Designing a minibinder against a bacterial oxidoreductase

The surface covered by the starting binder lay at the N-terminus of a bacterial oxidoreductase: a helix with charged residues near its beginning and a run of nonpolar side chains along its length, followed by a loop. The binder was a helical protein of 90 residues. Every structure and binding effect described here was predicted by computation, and none was measured.

Target sequence: MNRREFLDATLALLIAPSAFAAANPSTAAQSVPRRKLGRTGEQISCVGVGGFHIGTQKEEAESIAIIRRALDNGINFLDNCWDYNGGQSEIRMGKALQDGYRSKAFLMTKIDGRDKKTAEAQISESLKRFQTDHVDLLQLHEVIHTNDPERSFAPGGVMEAMIEAKKAGKARFLGFTGHKSPAIHLKMLEAAKKHGFRFDAVQMPLNVMDAHYDSFEKRVLPVLVREGIGVLGMKPMGGNVILESKTVTAPECLRYALSLPVSVVITGMDSMERVDQALKVAREFKPLSEKEVSALLAKTEKAAKEGTFEKYKVSDRFDGTVHNPEWLGPGNAPQPPAPPQKG

Starting binder: SALLEYLDQLTPDEMDDVLQELHDMARAKVKQVIDEMRAQGASEDQVQAFKDSFKDNVIMFFTEARYFFAFNPKKLALARKYEREMAGLV

Each mutant was made from the template, meaning the best design up to that point, and was compared with it.

1. Y67M replaced a tyrosine on binder helix 3 that had no stable contact with the target. Predicted affinity increased greatly, and this mutant became the template. The binder shifted, and its M67 settled against target L221, P222, V225 and P261. Binder D8 and D56 formed salt bridges with target R226 and K286, respectively, and D56 also met target P287, while binder F61 left target F6. The gain probably came from the new placement as a whole, which engaged a nonpolar patch beyond the N-terminal helix.

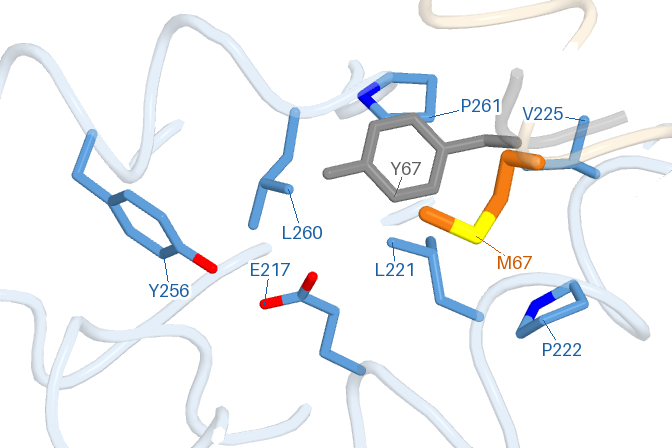
Y67M, with the old side chain in gray, the new one in orange and target residues, including L221, P222, V225 and P261, in blue. Only one of the repeated predictions is pictured each time, with dashes for its possible hydrogen bonds; a bond that most other predictions lack is treated as absent in the text.

2. K29M changed a lysine on binder helix 2 that rested on target L11 and I15. Predicted affinity stayed about the same, and the template was kept. Methionine touched the same residues, which suggests that the hydrocarbon stem of lysine already supplied the useful contact.

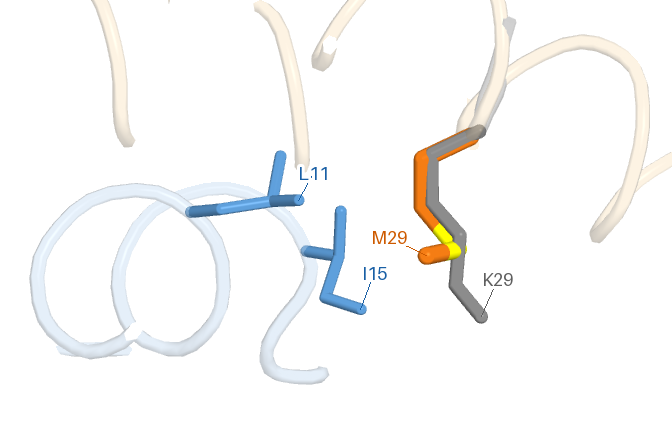
K29M beside target L11 and I15.

3. A2P put proline near the start of binder helix 1, where alanine only grazed target M1. The edit was computed to be neutral and was not kept. Proline made equally little contact, and its rigid ring is often tolerated in the first turn of a helix.

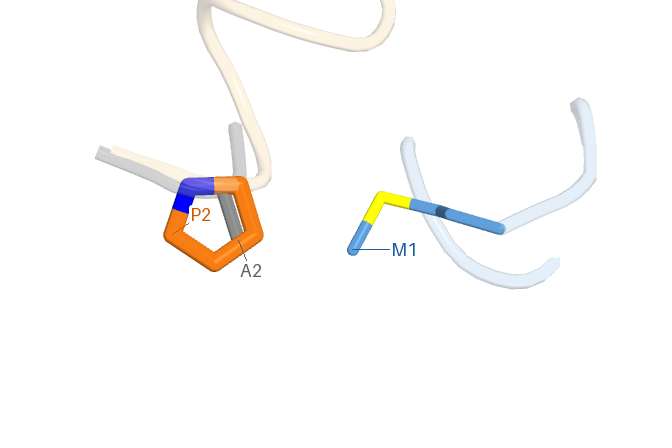
A2P near target M1.

4. F68Y added a hydroxyl to a ring on binder helix 3. The phenylalanine lay against target V225 and R226, and its backbone hydrogen-bonded to R226. Predicted affinity hardly moved, so the template stood. Tyrosine preserved these contacts, and its hydroxyl apparently found no partner.

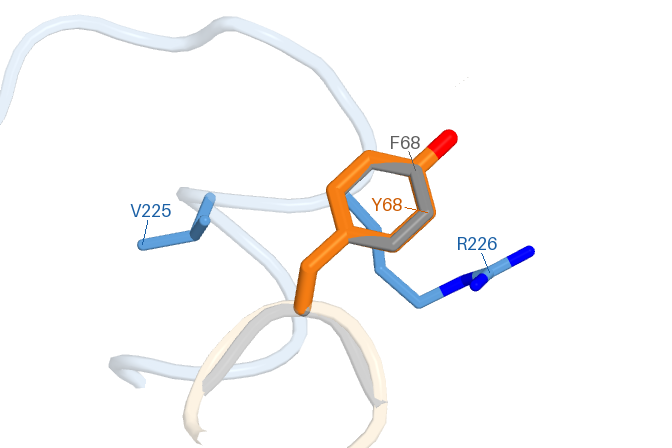
F68Y with target V225 and R226.

5. V30L and E64R were made together. Binder V30, on helix 2, had no lasting target contact, while E64, on helix 3, leaned on target P261. The pair left predicted affinity essentially unchanged and was set aside. Leucine stayed out of the interface, arginine still met P261, and binder D17 lost its backbone hydrogen bond to target R3. The contact with proline probably depended on the carbon chain at position 64 more than on its charge.

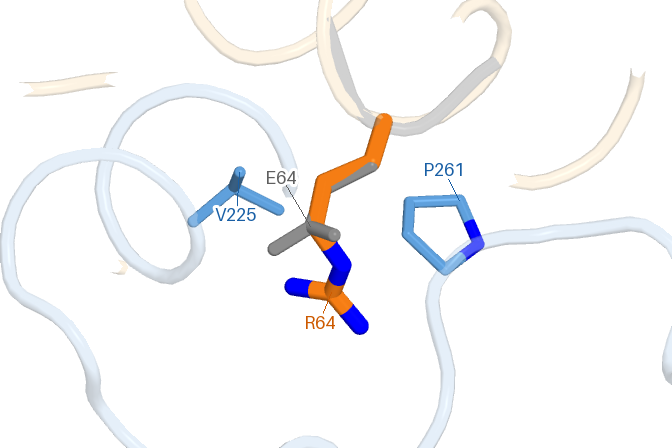
E64R with target V225 and P261.

6. E5D shortened a glutamate on binder helix 1 that had no steady target partner, while E64R again replaced the glutamate touching target P261. This combination was computed to be neutral, and neither edit was retained. Aspartate did not engage the target, arginine kept the proline contact, and the same backbone bond from binder D17 disappeared. Charge reversal at position 64 thus seemed tolerated in either company.

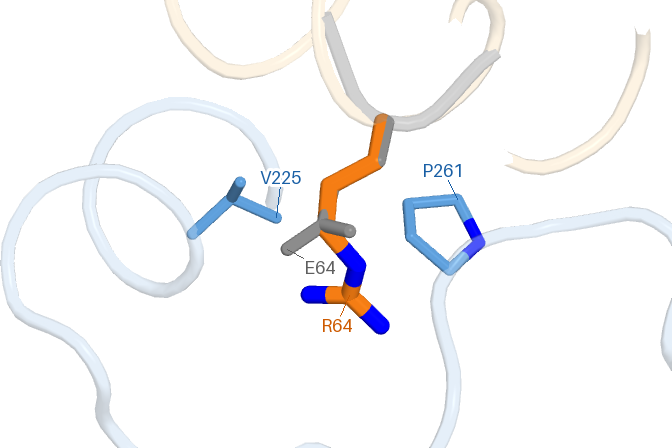
E64R, made here alongside E5D, near target V225 and P261.

7. R66K exchanged an arginine on binder helix 3 that both pressed against target E290 and formed a salt bridge with it. There was no appreciable change in predicted affinity, and arginine stayed. Lysine held the salt bridge without the packing, so a positive charge may have been enough here.

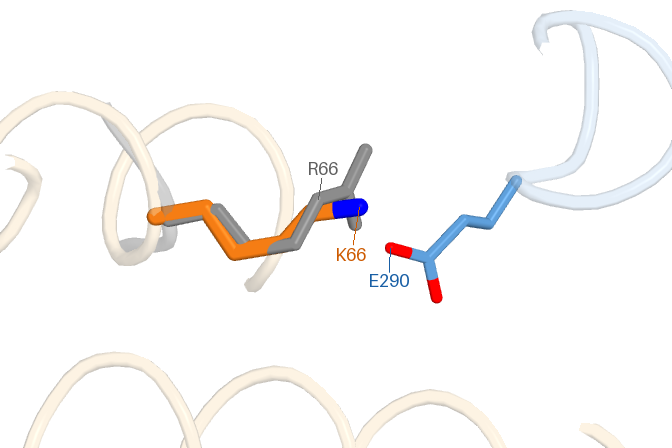
R66K next to target E290.

8. M25E introduced an acid on binder helix 2, where methionine had covered target L7 and L11. Predicted affinity was about level with that of the template, which remained in place. Glutamate gave up the nonpolar contacts and formed a salt bridge with target R4, but also sat near the negative charge of target D8. These gains and costs plausibly cancelled.

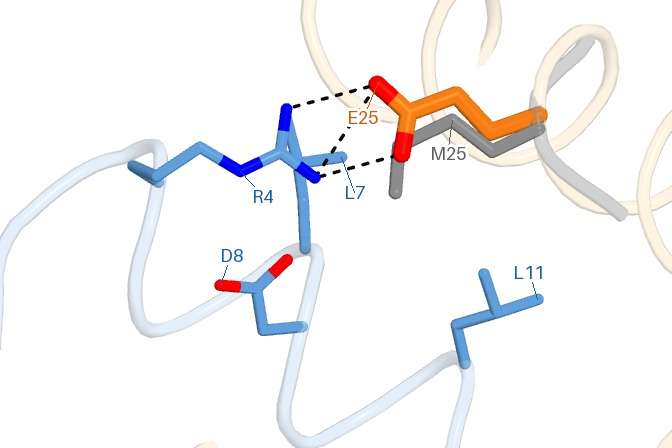
M25E among target R4, L7, D8 and L11.

9. K29R altered the binder lysine lying on target L11 and I15. The edit was computed to be neither favorable nor unfavorable and was dropped. Arginine reached the same residues, as lysine and methionine had, suggesting that a long side chain served here with or without a charged tip.

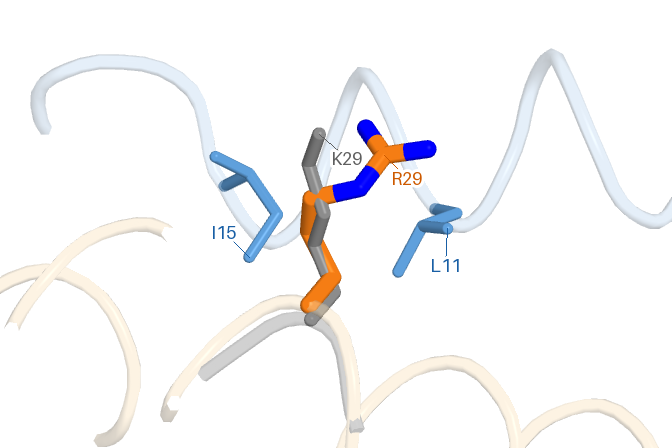
K29R beside target L11 and I15.

10. D56A and M67Y both fell on binder helix 3. The aspartate had paired with target K286 and touched P287, and the methionine had covered target L221, P222, V225 and P261. Predicted affinity was higher, and the double mutant became the template. Alanine kept the P287 contact, binder D52 took over the salt bridge to K286, and binder M60 reached target S259. Tyrosine retained the partners of methionine, added target L260 and E217, and hydrogen-bonded to E217. Its ring probably filled the patch more fully. Yet the same tyrosine had made no stable contact in the starting binder, so its fit appeared to depend on alanine at position 56.

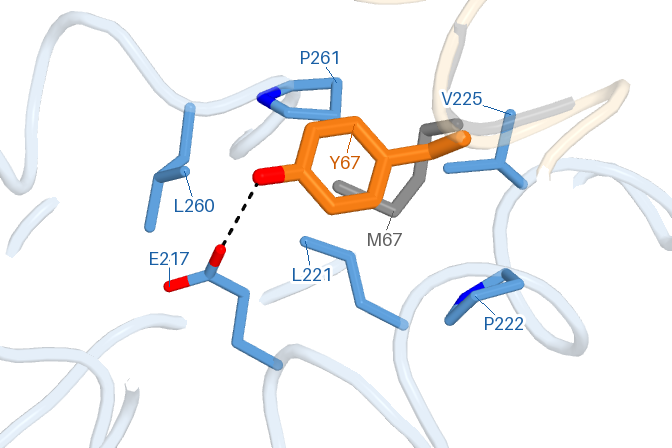
M67Y with target E217, L221, P222, V225, L260 and P261.

11. V58T changed a valine on binder helix 3 that contacted target L14, and E83R changed a glutamate on helix 4 that hydrogen-bonded to the backbone of target E290. Predicted affinity held roughly steady, and the template was unchanged. Both new side chains only brushed those partners. Binder I59 and R66 lost their packing against target S289 and E290, respectively, while binder F61 gained target L13. The contacts did not clearly explain why these losses cost so little.

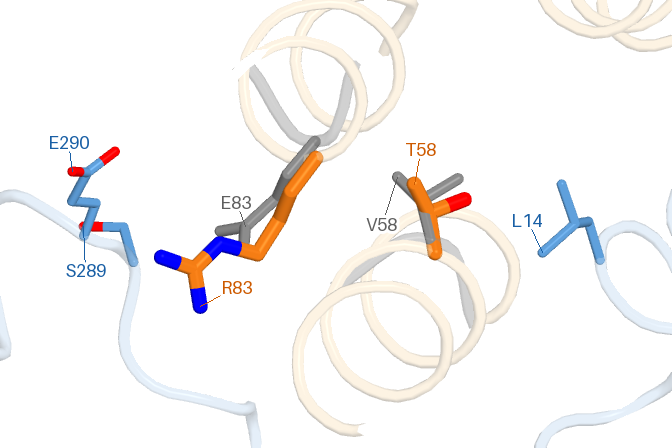
V58T and E83R with target L14, S289 and E290.

12. E21P removed a glutamate on binder helix 2 that formed a salt bridge with target R3 and touched L7. With it, F71L replaced a binder loop residue resting on target P222. Together they were computed to be about neutral and were not adopted. Proline scarcely reached R3 and L7, leucine had no stable contact, and binder D17 also lost its salt bridge to R3. Since proline also tends to strain helices, the contacts left this tolerance unexplained.

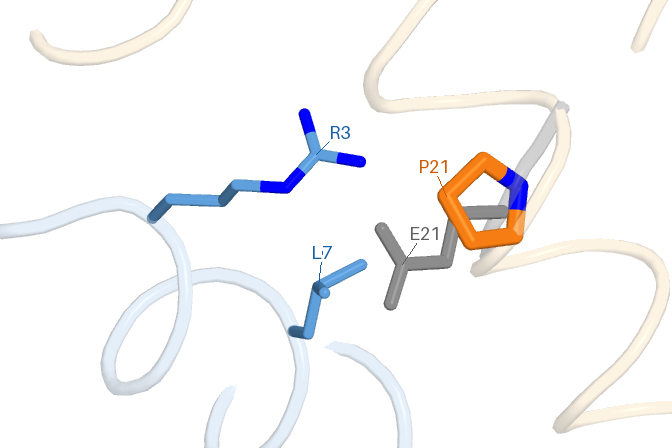
E21P near target R3 and L7.

13. R66K was made again, now in a template where the binder arginine lay against target E290 without a salt bridge. Predicted affinity remained similar, and the edit was not carried forward. Lysine traded that packing for a salt bridge, apparently an even exchange.

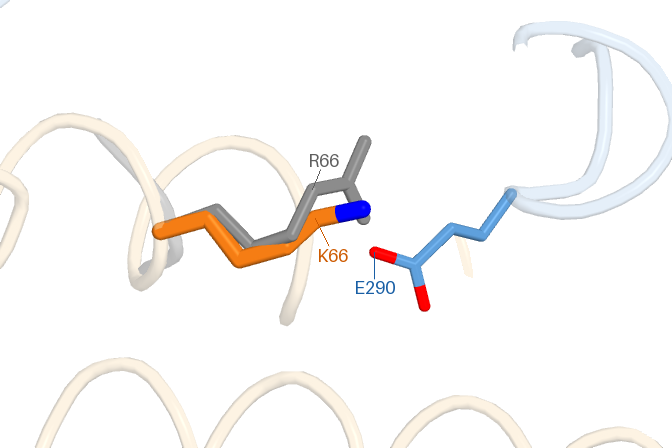
R66K facing target E290.

14. A2V enlarged the binder alanine that skimmed target M1, and V18A trimmed a valine on binder helix 2 that sat against target R3, F6 and L7. The mutant showed no real shift in predicted affinity, so the template stayed. Binder V2 now contacted M1 more fully, whereas A18 only grazed R3 and L7. One change may have offset the other, although neither was tested alone.

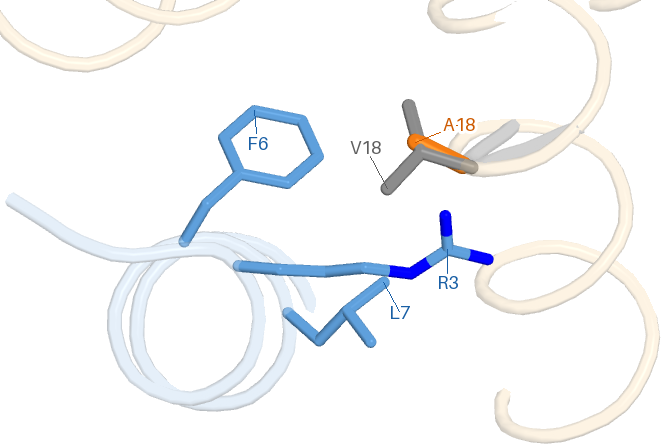
V18A with target R3, F6 and L7.

The best design overall was mutant 10: SALLEYLDQLTPDEMDDVLQELHDMARAKVKQVIDEMRAQGASEDQVQAFKDSFKANVIMFFTEARYFFAFNPKKLALARKYEREMAGLV

Its predicted affinity was far higher than that of the starting binder, and its interface was modelled with confidence. Because position 67 had returned to tyrosine, D56A was the only net edit, and it was therefore sufficient for the overall predicted gain. Alanine at 56 was never combined with methionine at 67, so the advantage of tyrosine over methionine remained unproven.

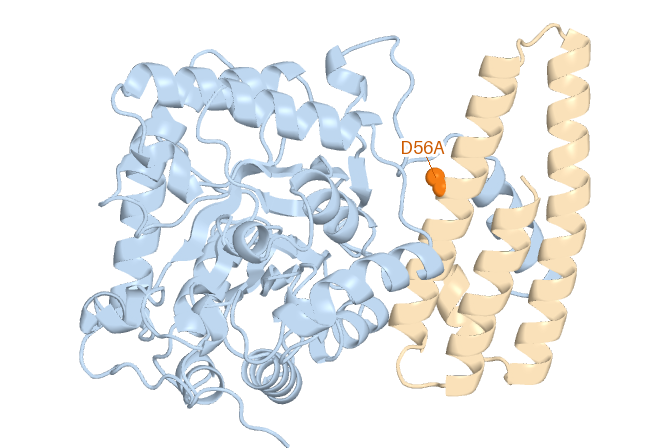
The final complex, with the target in pale blue, the binder in pale orange and the side chain changed by D56A as orange spheres.

The predictions favored a binder that covered both the target's N-terminal helix and the patch around target P222 and P261. Along the helix, binder L3, Y6, L7, V18, L19, L22, M25 and F54 supplied nonpolar surface, while polar S53 and N57 hydrogen-bonded to the target backbone where the helix gave way to loop. Most of these positions were never varied, so their roles rested on modelled contacts alone.

At the patch, the favored designs placed a large, mostly nonpolar side chain at binder position 67, an aromatic ring at 68, and acids opposite target R226 and K286. The best pairing was a small alanine at 56 with tyrosine at 67, and the one to avoid was aspartate at 56 with that tyrosine. Binder positions 29 and 64 accepted long side chains of differing charge, and 66 accepted arginine or lysine. No mutant was computed to be clearly unfavorable against its template, but trading nonpolar contact for a salt bridge beside a like charge, as at binder position 25, brought no predicted gain.